# Mutating a nanobody against endoribonuclease YbeY

The target is endoribonuclease YbeY from the Patescibacteria group.

Target sequence: MISIEVMNLTKQKIAEKDVMLTIKKIIKKLRQKKGFSFLKTVDLSIAFIGEGEMKKINKKYRKINKPTDELSFLLSKTKTKLSGEILLCPTIINQKNYSLLTTHYSLKLNYLLAHAFLHLCGFDHKTNKQYKVMEKIAKKLY

Starting nanobody sequence: EVQLVESGGGLVQAGGSLRLSCVASGITSGRFSMAWYRQPPGNERDWVATIPGMFTVYADSVKGRFTVSRDNAKNTLYLQMNSLEPEDTATYYCWDFRNKIWGQGTLVTVSS

The two are predicted to dock like this:
């Protein structure tokens, strides 16, 4: 069972239906891979928030006093269930170049959704090697 | 079936405080993506605050005066309203993002 809530808490236009479709595709593709049995049930919220709110949350939980493009919060993970929250800041996403072949916003968002969800699954990008592994997997999801 | 019931509305003097409750029944999950909206007399519903999970995001018009909290054990969402102004007069509704349902609303009247 996949239960997803998408919320736009900004004044910017967000194609919420496309976000919902993309994240469902990502989850379904990962479910087919070995080692992802914890994705049998997924309970996920995705919220688009402004720079000010992202800055406050990033300071509180990461101790970094500036906005970021994405924050992921794992709420629970069992053998068969994953529950978490993804926060996205469209203003920061618009400003960043993710080394994509295109700078279309929808492609940047798809890339970021895949990476945010992999973070919830336990992937890490603290090193360049970990980042490259995570990026390789993410490109196959969208 | 999920149902939402708001309570705590009433008549209050300007500068006063009220605390609203939204009780959700039929929910078994500990996670609770909810919002407060309000509808002033003769106007459209306006967003007040949303709690996607761990945090709350507020409309500019209520920042610093309103606080959202929740009790997951009671499946209850709260709205603490302080420093109330006549323009806060409205029917207040809670919204459940998962089930896409509204409560019946609770009327708040702020007199000057």
């Amino acid at each position: 069972m996949i239960s997803i809530e998408v919320m736009n808490l900004t004044k910017q236009k967000i194609a919420e239906k496309d976000v919902m479709l993309t994240i469902k595709k990502i989850i379904k593709k990962l479910r087919q891979k070995k080692g992802f049995s914890f994705l049998k049930t997924v309970d996920l919220s995705i919220a688009f928030i402004g720079e000010g709110e992202m800055k406050k949350i990033n300071k509180k939980y990461r101790k970094i006093n500036k906005p970021t493009d994405e924050l992921s919060f794992l709420l629970s993970k069992t053998k068969t269930k994953l529950s978490g929250e993804i926060l996205l800041c469209p203003t920061i996403i618009n400003q960043k170049n993710y080394s994509l072949l295109t700078t279309h916003y929808s492609l940047k968002l798809n890339y970021l959704l895949a990476h945010a969800f992999l973070h919830l699954c336990g992937f890490d990008h603290k090193t360049n090697k970990q980042y490259k592994v995570m990026e390789k997997i993410a490109k196959k999801l969208y | 079936e999920v149902q939402l019931v708001e309570s705590g509305g009433g008549l209050v003097q300007a500068g006063g405080s009220l605390r609203l409750s939204c009780v959700a029944s039929g929910i078994t999950s500990g996670r609770f993506s909810m919002a407060w909206y309000r509808q002033p007399p003769g106007n459209e519903r306006d967003w007040v605050a949303t709690i996607p999970g761990m945090f709350t995001v507020y409309a500019d018009s209520v920042k610093g005066r309103f606080t959202v909290s929740r009790d997951n054990a009671k499946n209850t969402l709260y709205l603490q309203m302080n420093s109330l102004e006549p323009e806060d007069t409205a029917t207040y509704y809670c919204w459940d993002f998962r089930n896409k349902i509204w409560g019946q609303g609770t009327l708040v009247t702020v007199s000057s």

Every binding outcome here is computed from a predicted structure, and nothing is measured.

Mutant 1. Predicted binding after R98→E, in CDR3, is far worse than that of the starting design, our first incumbent. The arginine forms salt bridges with the target's E5 and D43, whereas the mutant cannot be placed on the target with confidence. Reversing the charge probably turns attraction into repulsion.

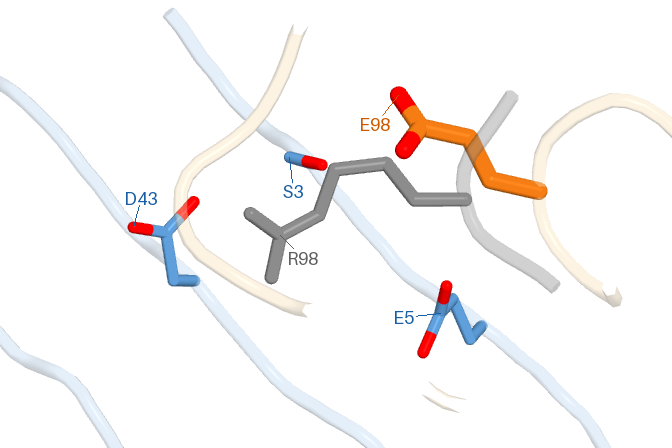
R98→E near target S3, E5 and D43, with the old side chain in gray, the new one in orange and the target's residues in blue. Only one of the repeated predictions is pictured each time, with dashes for its possible hydrogen bonds; a bond that most other predictions lack is treated as absent in the text.

Mutant 2. R31→D, in CDR1, yields a binder predicted to grip the target far less firmly than the incumbent. The arginine rests against target L75, and with aspartate no reliable binding position emerges. Losing that contact may matter, as may bringing a negative charge toward an acidic surface.

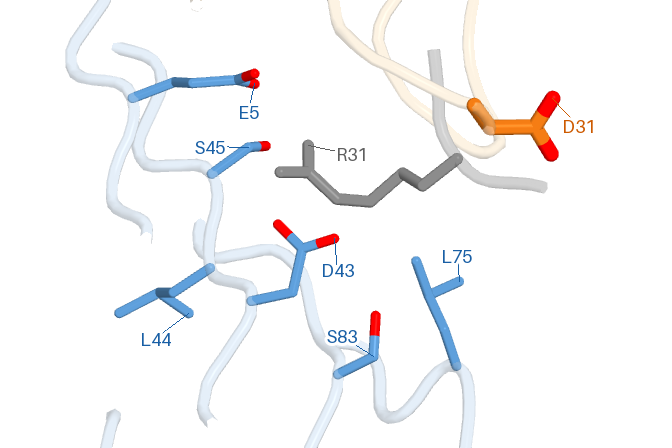
R31→D with target E5, D43, S45 and L75.

Mutant 3. V57→F, in CDR2, is predicted to strongly favor complex formation. Valine touches target L9 and E53, and phenylalanine keeps both while reaching I49 and I57, apparently covering more of a hydrophobic patch. Elsewhere, binder G53 gains a backbone hydrogen bond to target E85, and binder S33 and F55 settle against target E5 and E85, respectively. This mutant becomes the incumbent.

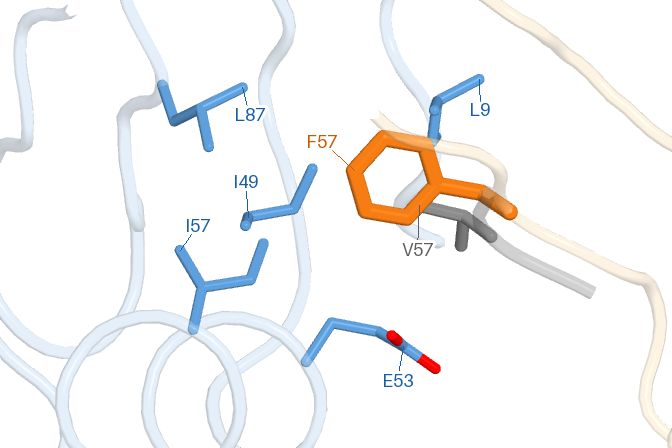
V57→F among target L9, I49, E53 and I57.

Mutant 4. Modelled binding after S33→V, in CDR1, is worse than the incumbent's. Valine still lies against target E5 and M7, but it gives up serine's hydrogen bonds to E5, a plausible reason for the drop. Binder R31 also loses a salt bridge that it makes to target E5 in the incumbent, and binder P52 slips off target A47.

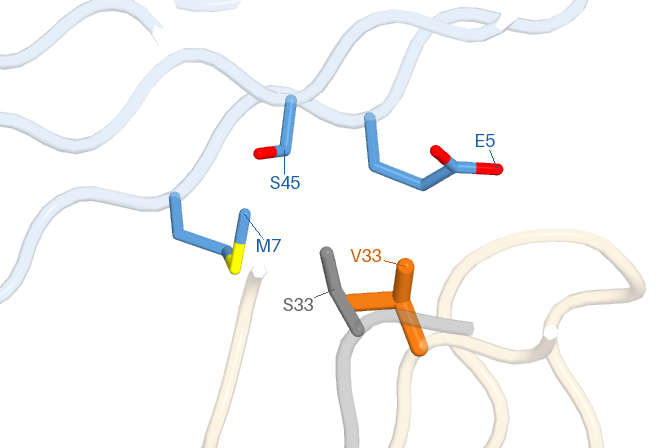
S33→V beside target E5, M7 and S45.

Mutant 5. Pairing F32→Y in CDR1 with G53→D in CDR2 yields a binder expected to hold on far less firmly than the incumbent. Position 32 only grazes target E5 with either ring. At 53, glycine's backbone hydrogen bond to target E85 gives way to an aspartate that touches target L75 and puts its negative charge near E85. Binder P52 loses target A47, and binder K63 sits near the similarly charged target K56. Repulsion from the aspartate is a reasonable suspect, though the mutations are not tested separately.

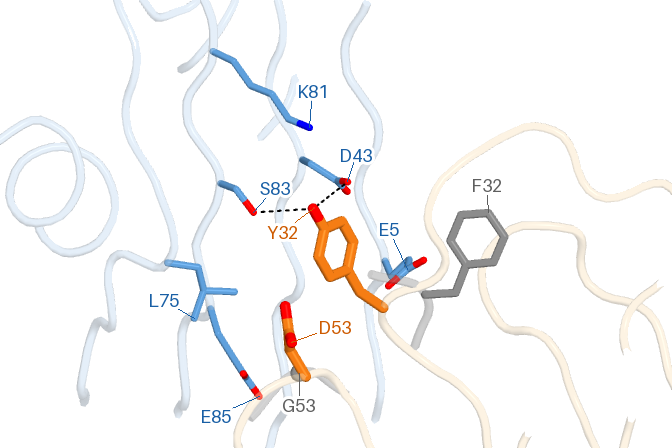
F32→Y and G53→D with target E5, D43, L75 and E85.

Mutant 6. R31→N is predicted to leave complex formation about unchanged. In the incumbent, the arginine forms salt bridges with target E5 and D43 and leans on S45, while asparagine only brushes D43, L75 and S83. The contacts do not explain why losing those bridges costs so little. The incumbent stays.

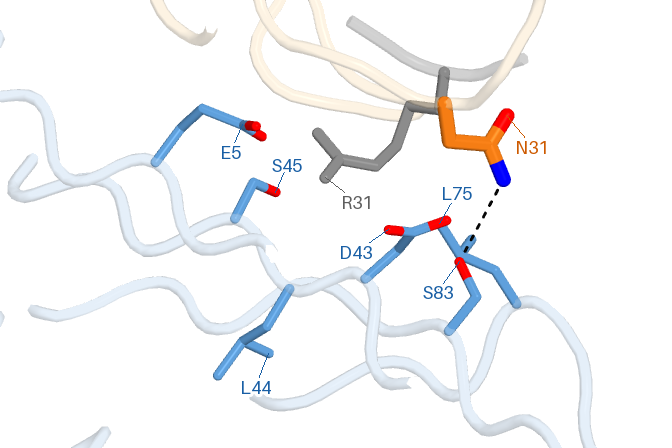
R31→N near target E5, D43, S45, L75 and S83.

Mutant 7. Computed binding after F97→Y, in CDR3, is better than the incumbent's. Both rings lie against target E5 and M7, so no new contact accounts for the gain. A hydroxyl may simply suit this partly polar spot. Y97 joins F57 in the new incumbent.

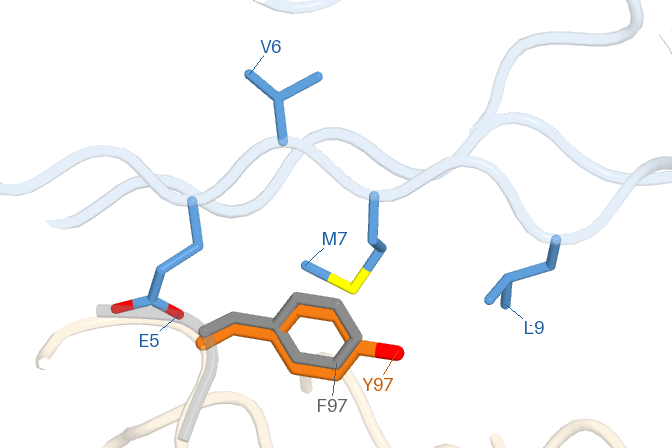
F97→Y alongside target E5, V6, M7 and L9.

Mutant 8. P52→M with G53→K, both in CDR2, yields a binder predicted to grip more firmly than the incumbent. Methionine keeps proline's contacts with target M7 and A47 and extends to E85 and L87. Lysine preserves the backbone hydrogen bond to target E85, lies along L75 and adds a salt bridge to D43. These gains seem to outweigh lost packing of binder S33 on target E5 and binder F55 on target E85, plus the approach of binder K63 to target K56. Both mutations carry forward, and neither can be credited alone.

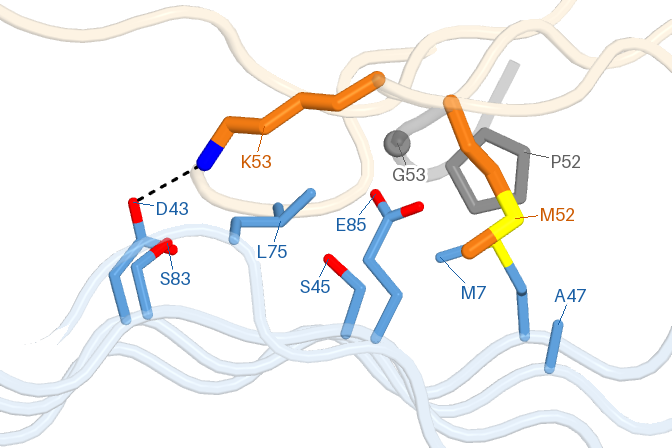
P52→M and G53→K with target M7, D43, A47, L75 and E85.

Mutant 9. F55→Y, in CDR2, is expected to strongly disfavor complex formation. Either ring touches target I57, Y61, F73 and L87, but the neighboring binder M54 now loses target Y61. This largely hydrophobic pocket may lack the room or the hydrogen-bonding partner that a buried hydroxyl needs.

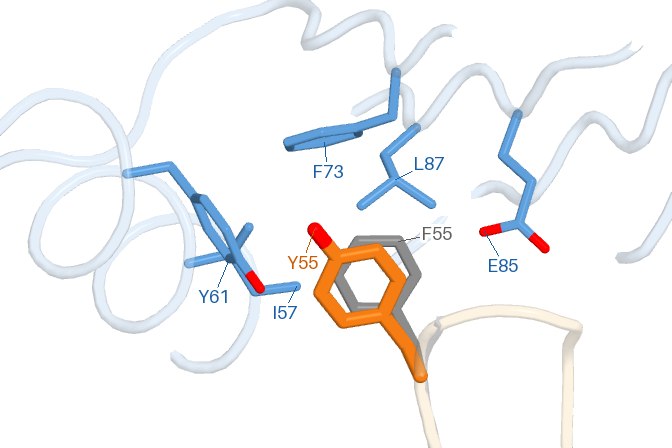
F55→Y among target I57, Y61, F73 and L87.

Mutant 10. Predicted binding after F57→L is on par with the incumbent's. Leucine holds on to target L9 and E53 but lets go of I49 and I57, while binder K63 moves clear of target K56. Less repulsion might offset less packing, or the ring's extra reach may not be essential in this design. F57 stays.

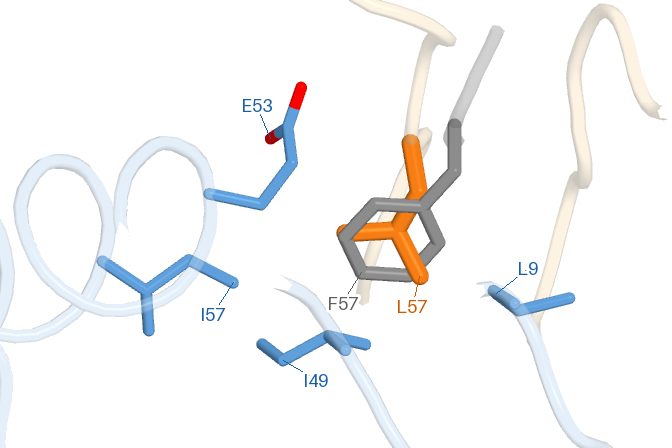
F57→L beside target L9, I49, E53 and I57.

Mutant 11. F32→H yields a binder modelled to grip about as firmly as the incumbent. Histidine, like phenylalanine, only skims target E5, which suggests that this side chain contributes little directly to the interface. The mutation is not kept.

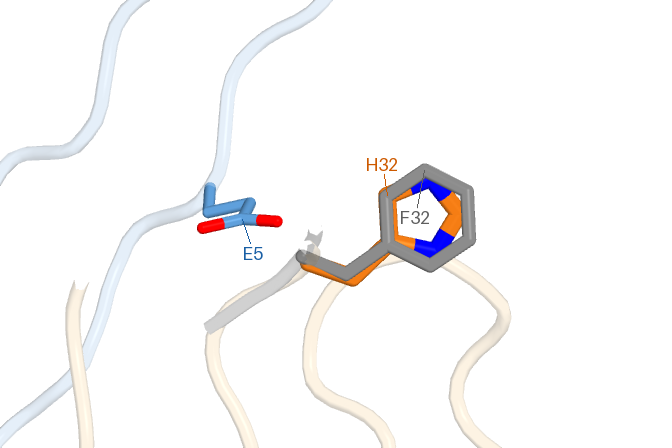
F32→H near target E5.

Mutant 12. R31→D, now made in the current incumbent, is predicted to leave complex formation essentially unaffected. Neither side chain has a lasting contact with the target, and R31 stays. The same mutation is very costly in the starting design, so context matters. Perhaps the mutations adopted since, including binder K53 with its bridge to target D43, make the arginine dispensable.

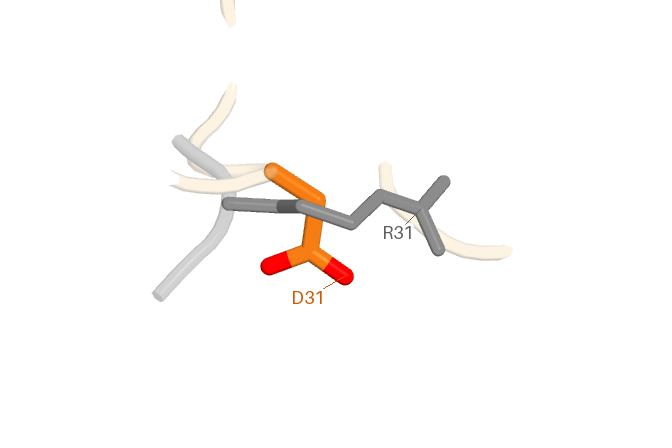
R31→D, with no target residue close enough to be drawn.

Mutant 13. Computed binding after K100→L, in CDR3, roughly matches the incumbent's. Lysine makes only glancing contact with target M20, and leucine finds no steady partner. There seems to be little to gain or lose at this fringe of the interface, and K100 remains.

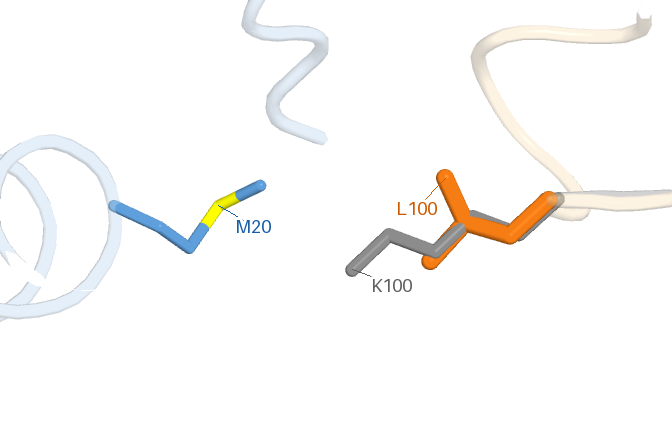
K100→L near target M20.

Mutant 14. Y97→R yields a binder expected to grip less firmly than the incumbent. Arginine keeps the contact with target M7, hydrogen bonds to the backbone of V6 and forms a salt bridge with E16, but it no longer lies against E5. The new polar links apparently do not repay the loss of the ring, perhaps because a flexible, charged side chain is costly to pin down and strip of water.

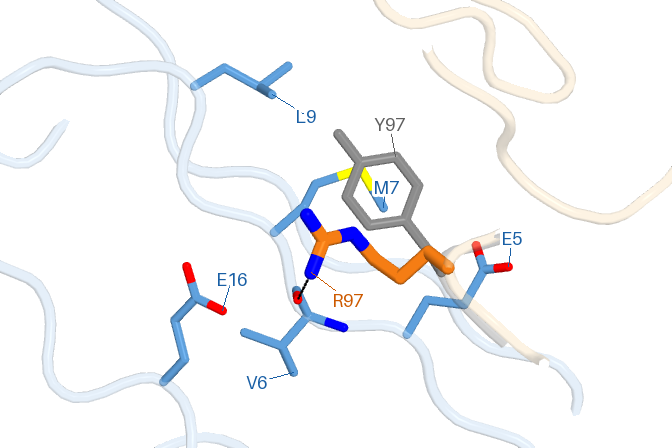
Y97→R with target E5, V6, M7 and E16.

Mutant 15. S33→Y is predicted to disfavor complex formation. Tyrosine touches target E5, M7 and S45 and hydrogen bonds to E85, but serine's hydrogen bonds to E5 disappear. Binder M52 also loses target L87, and binder Y97 loses target E5, hinting at crowding. Valine and tyrosine both forfeit the bonds to target E5, which suggests that these are what make serine useful.

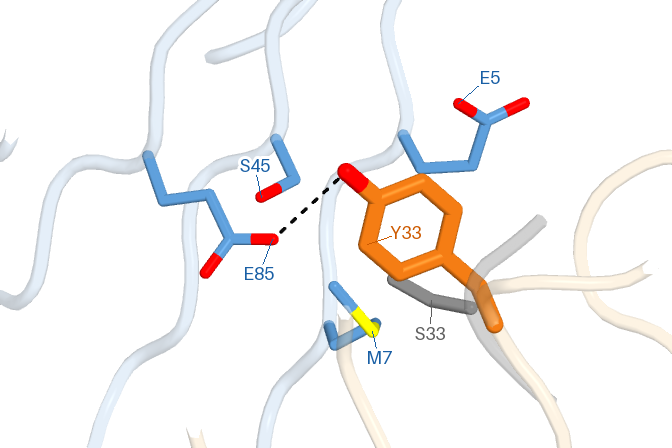
S33→Y among target E5, M7, S45 and E85.

Mutant 16. Modelled binding after M52→R is far worse than the incumbent's. Arginine retains target M7, A47 and E85 and loses L87, while adding a salt bridge to E85 and hydrogen bonds to the side chain and backbone of S45. Those contacts alone do not explain so large a drop. Burying a charge in a partly nonpolar site may cost more than the new bonds return.

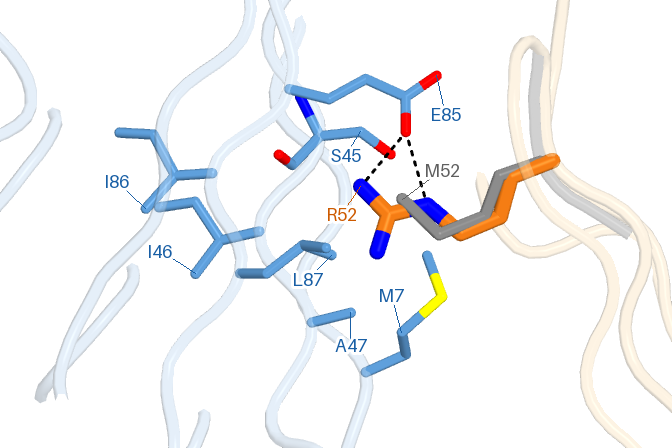
M52→R with target M7, S45, A47, E85 and L87.

Mutant 17. F55→V together with R98→K yields a binder predicted to hold the target far less firmly than the incumbent. Valine keeps target I57 and L87 but falls short of Y61 and F73. Lysine still touches target E5 but lacks arginine's contact with S3 and its salt bridges to E5 and D43. Binder M52 and K53 pick up contacts around target S45 and E85, while binder W47, M54 and Y97 lose target L9, Y61 and E5, respectively. Either mutation, or both, could be responsible.

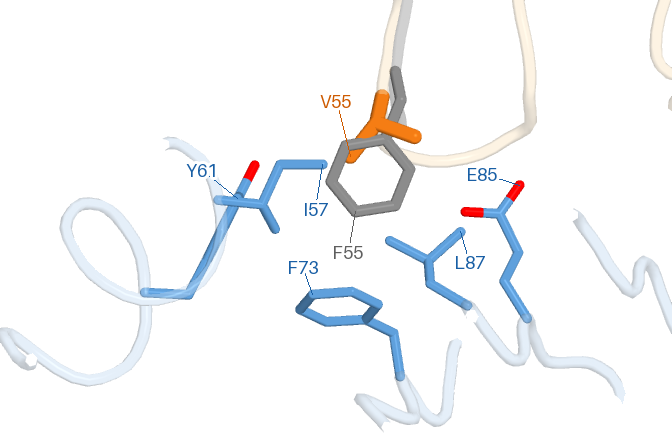
F55→V among target I57, Y61, F73 and L87.

The best design overall is mutant 8, which carries P52→M, G53→K, V57→F and F97→Y. Its interface is modelled with confidence, and its predicted binding is far better than that of the starting nanobody.

Final sequence: EVQLVESGGGLVQAGGSLRLSCVASGITSGRFSMAWYRQPPGNERDWVATIMKMFTFYADSVKGRFTVSRDNAKNTLYLQMNSLEPEDTATYYCWDYRNKIWGQGTLVTVSS

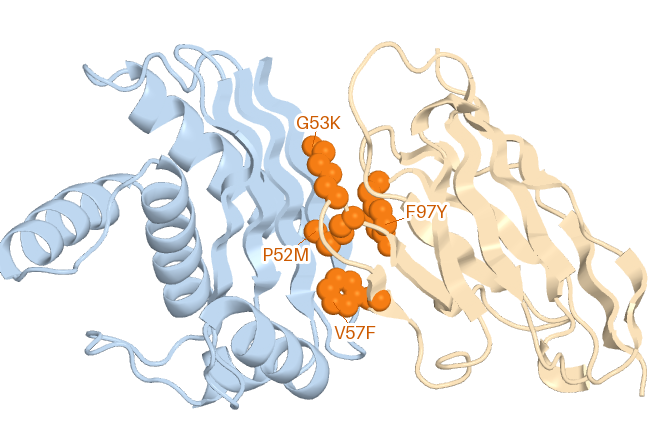
The whole final complex, with the target in pale blue, the binder in pale orange and the side chains that differ from the start as orange spheres.

For this target, the predictions favor a largely hydrophobic CDR2. Binder F55 fills the pocket of target I57, Y61, F73 and L87, with binder M54 alongside. At binder position 57, phenylalanine improves on valine next to target L9 and E53, and leucine does about as well in the later design. Binder M52 and K53 help as a pair, one spanning target M7, A47 and L87 and the other reaching target D43.

Around the target's acidic E5 and D43, the predictions favor a binder with arginine at 98 for salt bridges, a small hydrogen-bonding serine at 33, and tyrosine at 97 lying against target E5 and M7. Binder positions 32 and 100 tolerate the single mutations tried, as does 31 once the interface has improved.

They argue against an acid at binder position 98 and, less certainly, at 53, as well as tyrosine at 55, larger side chains at 33, and arginine at 52 or 97. An extra salt bridge is no guarantee of better predicted binding when it replaces a well-fitted nonpolar or aromatic side chain.